Biochemist: The target is a HicA family toxin from a type II toxin-antitoxin system, and the binder is a 73-residue minibinder.

Target sequence: MLRPLPYREVRRKLEAAGFVFYSQKGSHVKFIRKDGGNIRTVIVPAHKEIAVGTLRSILRQAGIAPEDFNEL

Starting binder: SEEREEALAFLRYLLDLAKDALKDVRSGRPDRDWIESAVKVAKQELLQVPDTGPEAAELRREIEAIVAFLERN

Where is the site?

Structural biologist: It spans the target's strands, which carry Lys25, His28, Lys30 and Ile43, and a helical stretch from Val52 to Gln61. The structures, and each mutation's effect on binding, are computed rather than measured. Every trial mutates the best binder so far, the parent sequence, and is compared with it.

Biochemist: What happens to affinity when we mutate glutamate 45 to histidine?

Structural biologist: Predicted affinity falls sharply. Glu45, in the binder's second helix, hydrogen-bonds to target Ser57 and forms a salt bridge with Arg60. Histidine gives up the negative charge and adds a ring, which may fit poorly, but the variant cannot be placed reliably.

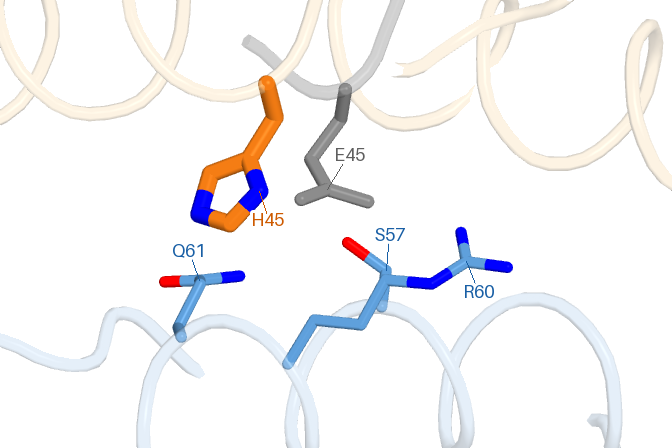
Glutamate 45 to histidine near target Ser57 and Arg60, with the old side chain gray, the new orange and target residues blue. Each close-up shows one of several predicted models, with close polar atoms joined by dashes; the discussion ignores those that don't recur across predictions.

Biochemist: Which way does tyrosine 13 to serine shift affinity?

Structural biologist: Upward, by prediction, so this becomes the parent sequence. Tyr13, in the binder's first helix, hydrogen-bonds to the target's Ile43 backbone and rests against Pro45 and Thr54. Serine only grazes target His28 and Thr54, and binder Glu6 loses its salt bridge to target Arg56. These contacts don't explain the gain.

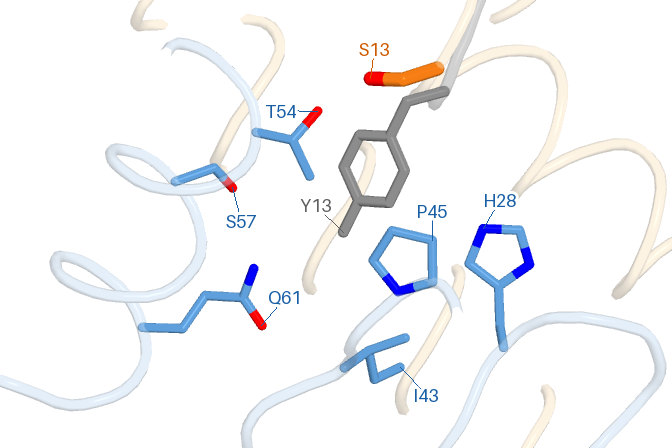
Tyrosine 13 to serine, with target His28, Ile43, Pro45 and Thr54.

Biochemist: Does combining leucine 17 to threonine, serine 37 to tyrosine and glutamate 45 to glycine reduce binding?

Structural biologist: Yes, predicted binding drops greatly. In the parent sequence, Leu17 lies against target His28 and Ile43, Ser37 hydrogen-bonds to target Lys30, and Glu45 pairs with target Arg60. No dependable arrangement emerges for the variant, and the blame can't be divided.

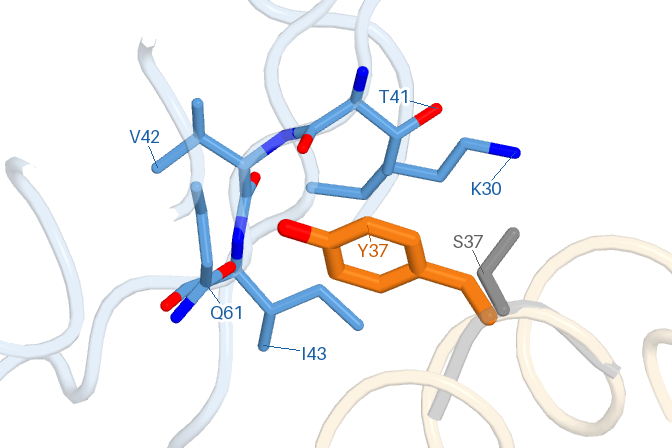
Serine 37 to tyrosine, overlaid on the earlier pose, near target Lys30 and Ile43.

Biochemist: Aspartate 24 to asparagine with aspartate 33 to glutamine would impair recognition. True?

Structural biologist: True, the modelled impairment is large. Binder Asp24 and Asp33 form salt bridges with target Lys25 and Lys30 respectively, while the neutral amides only brush the target. Losing the charges probably hurts, even though Asp31 in the binder's loop picks up a bridge to Lys25.

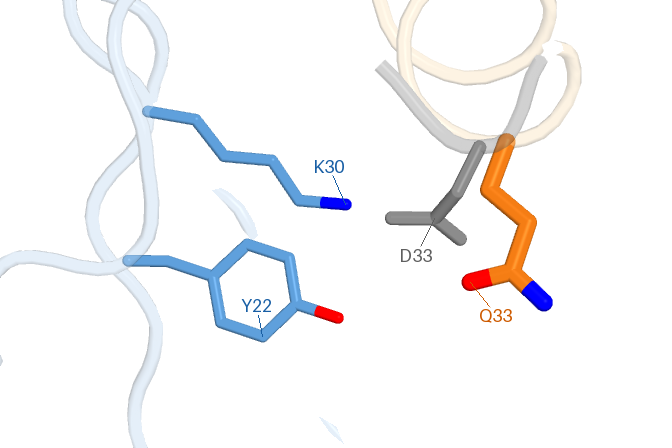
Aspartate 33 to glutamine, beside target Tyr22 and Lys30.

Biochemist: What does glutamate 45 to leucine do to affinity?

Structural biologist: Computed affinity falls steeply, and the binder's placement becomes uncertain. Leucine's side chain can neither hydrogen-bond to target Ser57 nor pair with Arg60, suggesting this polar patch is a poor home for a hydrocarbon.

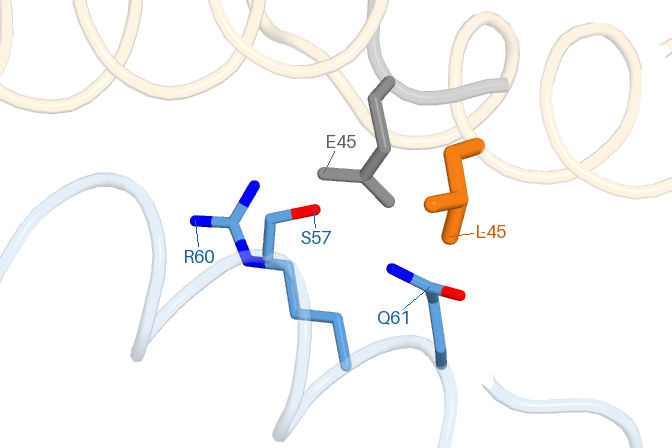
Glutamate 45 to leucine, with target Ser57, Arg60 and Gln61.

Biochemist: Predict the direction for aspartate 24 to glutamate, valine 25 to leucine and tryptophan 34 to phenylalanine together.

Structural biologist: Upward; affinity is expected to rise, and all three carry forward. Binder Glu24 keeps the salt bridge to target Lys25, while binder position 25 makes no lasting contact either way. Phenylalanine keeps tryptophan's contacts with target Lys25, His28 and Lys30, though not Ser23. Binder Asp20 also settles against His28, and binder Asp31 bridges to Lys25. The fit around the strands may improve, but no single mutation can be credited.

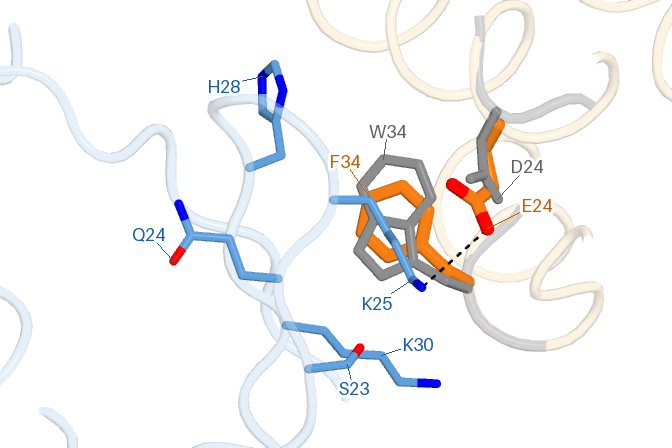
Tryptophan 34 to phenylalanine and aspartate 24 to glutamate, with target Lys25, His28 and Lys30.

Biochemist: Does aspartate 16 to serine reduce binding?

Structural biologist: Yes, heavily, according to the prediction. Asp16, in the binder's first helix, only skims target His28, yet the variant has no trustworthy placement. Its charge may help near so basic a surface; direct contacts don't account for the loss.

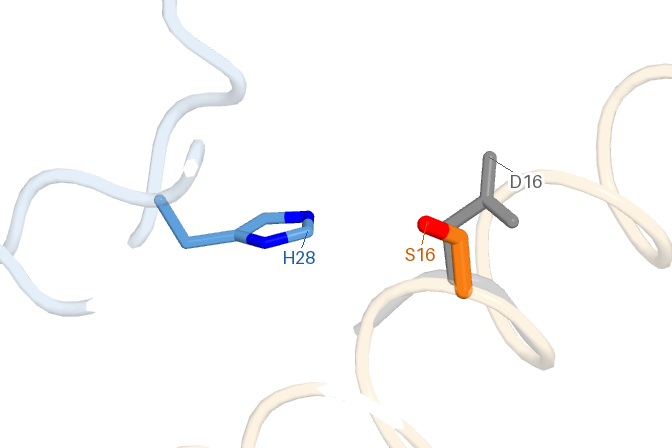
Aspartate 16 to serine, overlaid on the earlier pose, near target His28.

Biochemist: Pairing serine 13 to tyrosine with aspartate 16 to serine would impair recognition. Is that so?

Structural biologist: It is; predicted recognition is far poorer. Tyrosine again meets target Pro45 and Thr54, but without its backbone hydrogen bond. Binder Ser16 grazes target Ser27 and His28, and binder Phe34 loses contact with target Lys30. Tyrosine fails to rescue a mutation already costly alone.

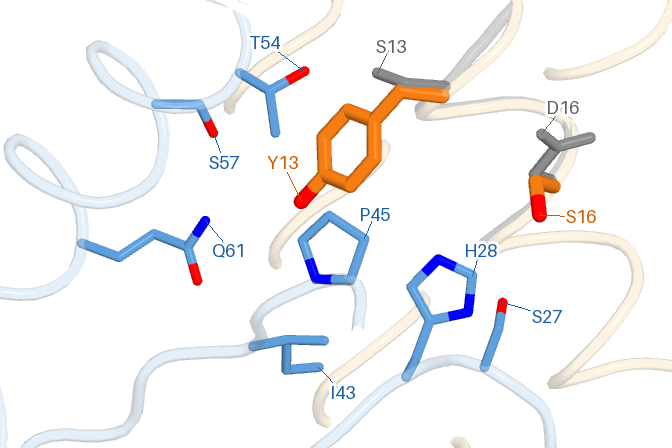
Serine 13 to tyrosine and aspartate 16 to serine, with target His28, Pro45 and Thr54.

Biochemist: What happens with aspartate 33 to isoleucine, valine 41 to methionine and glutamine 48 to arginine?

Structural biologist: Modelled affinity falls a long way. All sit in the binder's second helix. Position 33 makes only faint contact before and after, and methionine keeps valine's contact with target Gln61 but loses Ile43. Arginine, like glutamine, lies against target Arg60, but brings like charges together. Repulsion and lost packing may outweigh a new hydrogen bond from binder Ser13 to target Thr54.

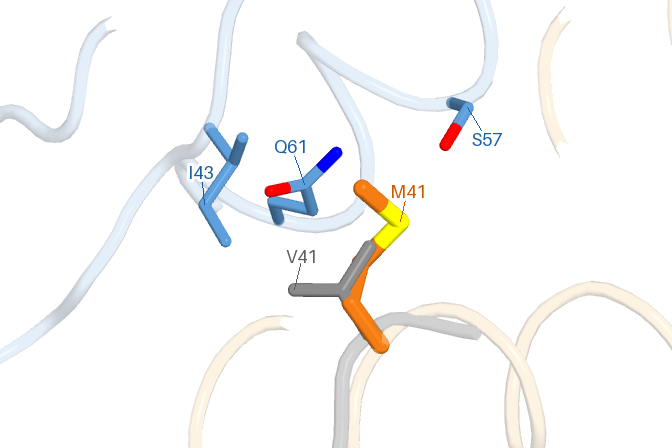
Valine 41 to methionine, with target Ile43, Ser57 and Gln61.

Biochemist: Which way do phenylalanine 10 to glutamate and serine 13 to tyrosine move affinity?

Structural biologist: Upward in the prediction, giving a new parent sequence. Phe10, in the binder's first helix, rests on target Gly53, Thr54 and Ser57; glutamate instead hydrogen-bonds to Ser57 and forms a salt bridge with Arg60. Binder Tyr13 hydrogen-bonds to the target's Ile43 backbone and Gln61, and lies across Pro45, Thr54 and Ser57. Binder Glu6 and Glu45 gain packing too. Since serine is preferred alongside Phe10, tyrosine's value seems to depend on its neighbors.

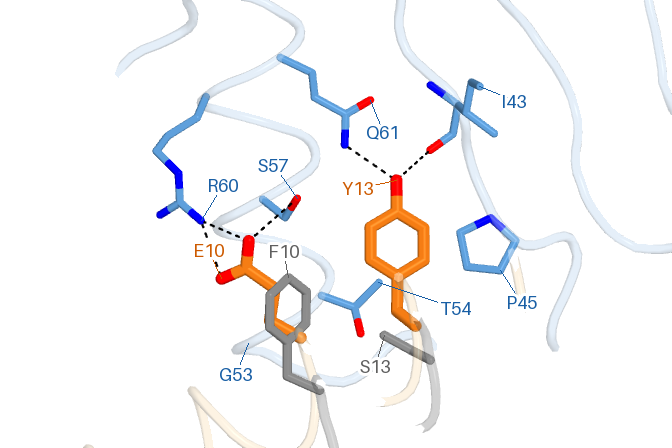
Phenylalanine 10 to glutamate and serine 13 to tyrosine, with target Ile43, Ser57, Arg60 and Gln61.

Biochemist: Does glutamate 45 to serine reduce binding?

Structural biologist: No, predicted binding roughly holds, and the parent sequence stays. Serine keeps the hydrogen bond to target Ser57 while giving up glutamate's packing and its salt bridge to Arg60. Perhaps that bridge is dispensable now that binder Glu10 also supplies one.

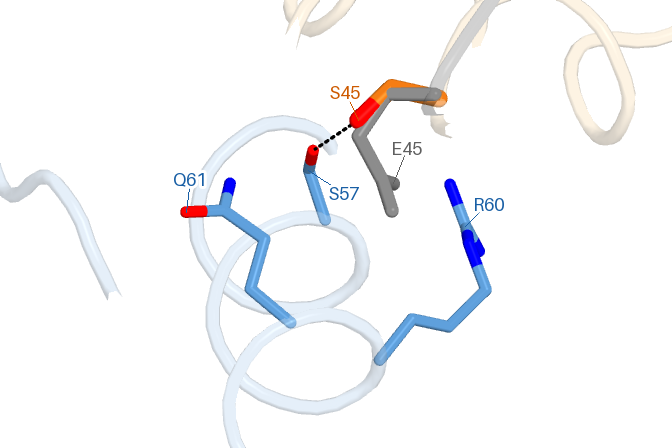
Glutamate 45 to serine, near target Ser57 and Arg60.

Biochemist: Glutamate 45 to aspartate would impair recognition. True?

Structural biologist: True, computed recognition suffers badly. Aspartate retains the bonds to target Ser57 and Arg60, but no longer reaches Gln61. Elsewhere, binder Glu10 loses its hydrogen bond to Ser57, binder Glu6 its contact with target Gly53, and binder Asp33 its bridge to target Lys30. Engaging the shorter acid may pull the interface out of alignment.

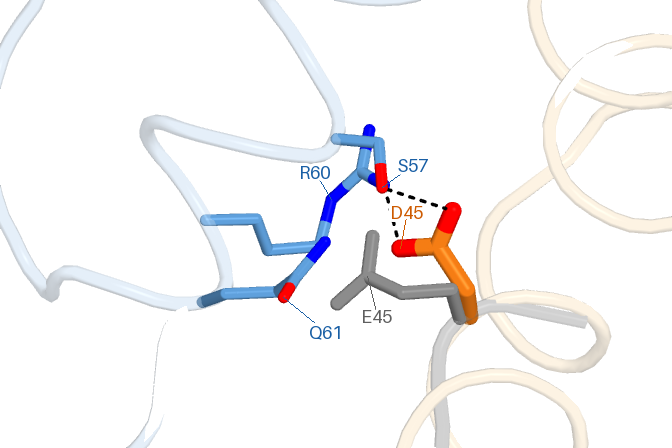
Glutamate 45 to aspartate, with target Ser57, Arg60 and Gln61.

Biochemist: How does affinity respond to aspartate 20 to serine plus serine 37 to tyrosine?

Structural biologist: It is predicted to fall sharply. Binder Ser20 keeps the hydrogen bond to target His28 but not the packing. Tyrosine trades the bond to target Lys30 for bonds to the Thr41 backbone and Gln61. Despite some added packing, binder Glu10 and Asp33 lose their respective bonds to target Ser57 and Lys30, so the new contacts may come at the expense of better ones.

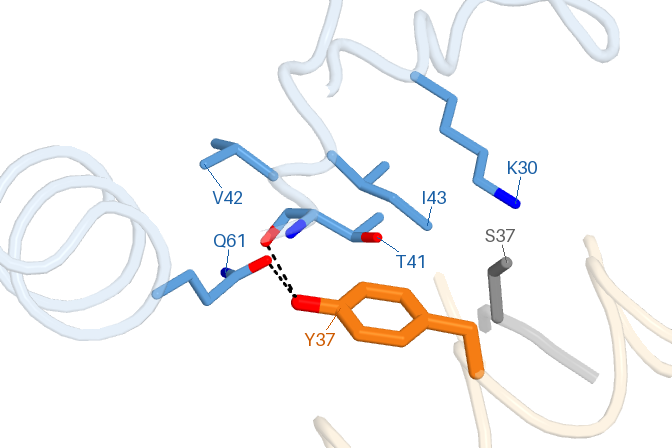
Serine 37 to tyrosine, with target Lys30, Thr41 and Gln61.

Biochemist: Predict the direction for tyrosine 13 to glutamine.

Structural biologist: Downward; expected affinity drops greatly. Glutamine still meets target Pro45 and Thr54 and hydrogen-bonds to His28, but the bonds to Ile43 and Gln61 disappear. Binder Glu6 also loses touch with target Val52 and Gly53. In this parent sequence, tyrosine's rigid reach appears important.

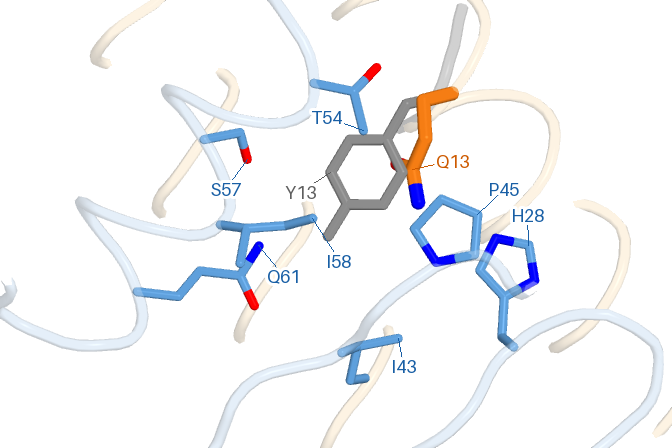
Tyrosine 13 to glutamine, with target His28, Ile43 and Gln61.

Biochemist: Does glutamate 6 to glycine weaken binding?

Structural biologist: No, modelled binding is about level, and the parent sequence is kept. Glu6, early in the binder's first helix, contacts target Val52 and Gly53 and bridges to Arg56, whereas glycine merely brushes Gly53. Those contacts apparently bring little net benefit.

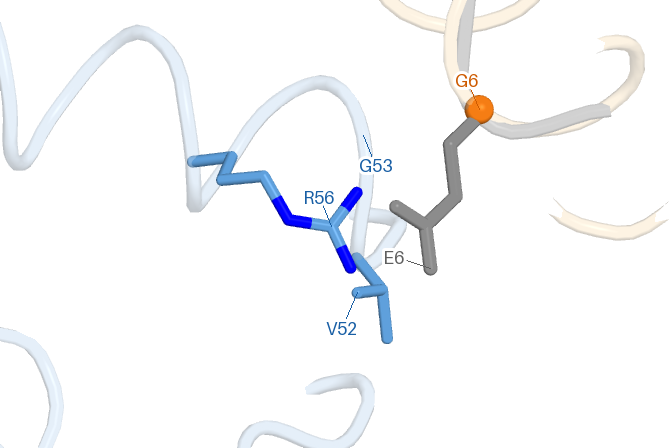
Glutamate 6 to glycine, with target Val52, Gly53 and Arg56.

Biochemist: Glutamate 6 to phenylalanine with glutamate 10 to aspartate would impair recognition. True?

Structural biologist: True, and the predicted loss is large. Phenylalanine covers the same target residues without the Arg56 salt bridge. Aspartate keeps the bonds to target Ser57 and Arg60 but loses the packing against Ser57. Since glycine is tolerated at binder position 6, the missing bridge alone is an unlikely cause; the bulky ring or shorter acid could be responsible.

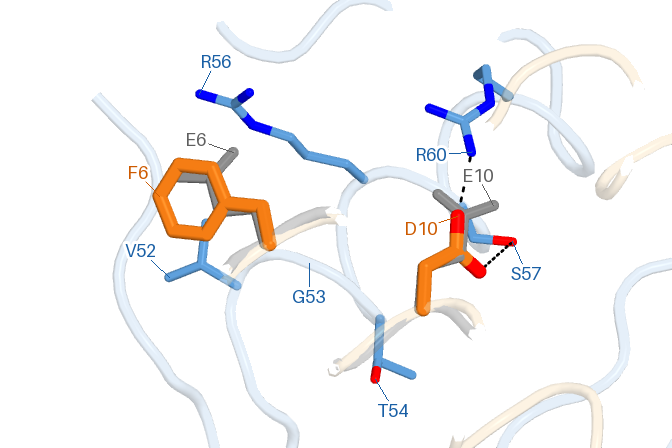
Glutamate 6 to phenylalanine and glutamate 10 to aspartate, with target Arg56, Ser57 and Arg60.

Biochemist: What happens with tyrosine 13 to asparagine, phenylalanine 34 to glutamine and glutamate 45 to phenylalanine?

Structural biologist: Predicted affinity falls steeply, and no credible complex emerges. The binder loses the rings facing target Pro45 and Lys25, along with an acid facing Arg60. Any of these could contribute.

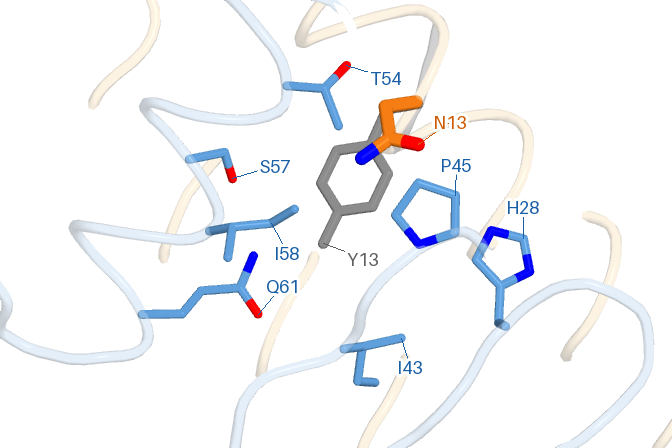
Tyrosine 13 to asparagine, overlaid on the earlier pose, near target Ile43, Pro45 and Gln61.

Biochemist: Which design is best overall?

Structural biologist: This one: SEEREEALAELRYLLDLAKDALKELRSGRPDRDFIESAVKVAKQELLQVPDTGPEAAELRREIEAIVAFLERN

It carries phenylalanine 10 to glutamate, aspartate 24 to glutamate, valine 25 to leucine and tryptophan 34 to phenylalanine, with Tyr13 restored. It is predicted to bind far better than the start, with a confidently modelled interface.

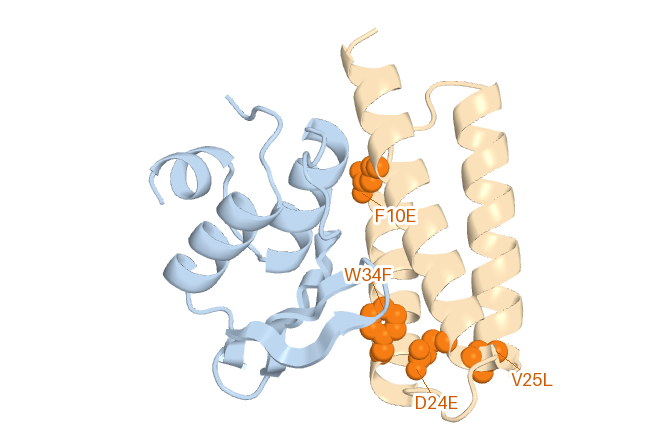
The final complex, with the target pale blue, the binder pale orange and side chains differing from the start as orange spheres.

Biochemist: So what does this target want from a binder?

Structural biologist: The predictions favor acids facing its lysines and arginines, around a patch of aromatic and hydrophobic contacts. Toward the target's helix, they favor binder Glu10 together with Tyr13. With that pair, position 45 accepts glutamate or serine, both bonding to target Ser57, and position 6 can do without its side chain.

Toward the strands, the favored binder has acids at 16, 20, 24, 31 and 33, an aromatic ring at 34 and a small serine at 37, with Leu17 and Val41 covering target Ile43. Of these, only Asp16 is tested alone.

The predictions argue against neutralizing Asp16, putting histidine, leucine or aspartate at 45, or putting glutamine at 13. Combined mutations also caution against removing the acids at 24 and 33, tyrosine at 37, and a positive charge at 48 beside target Arg60.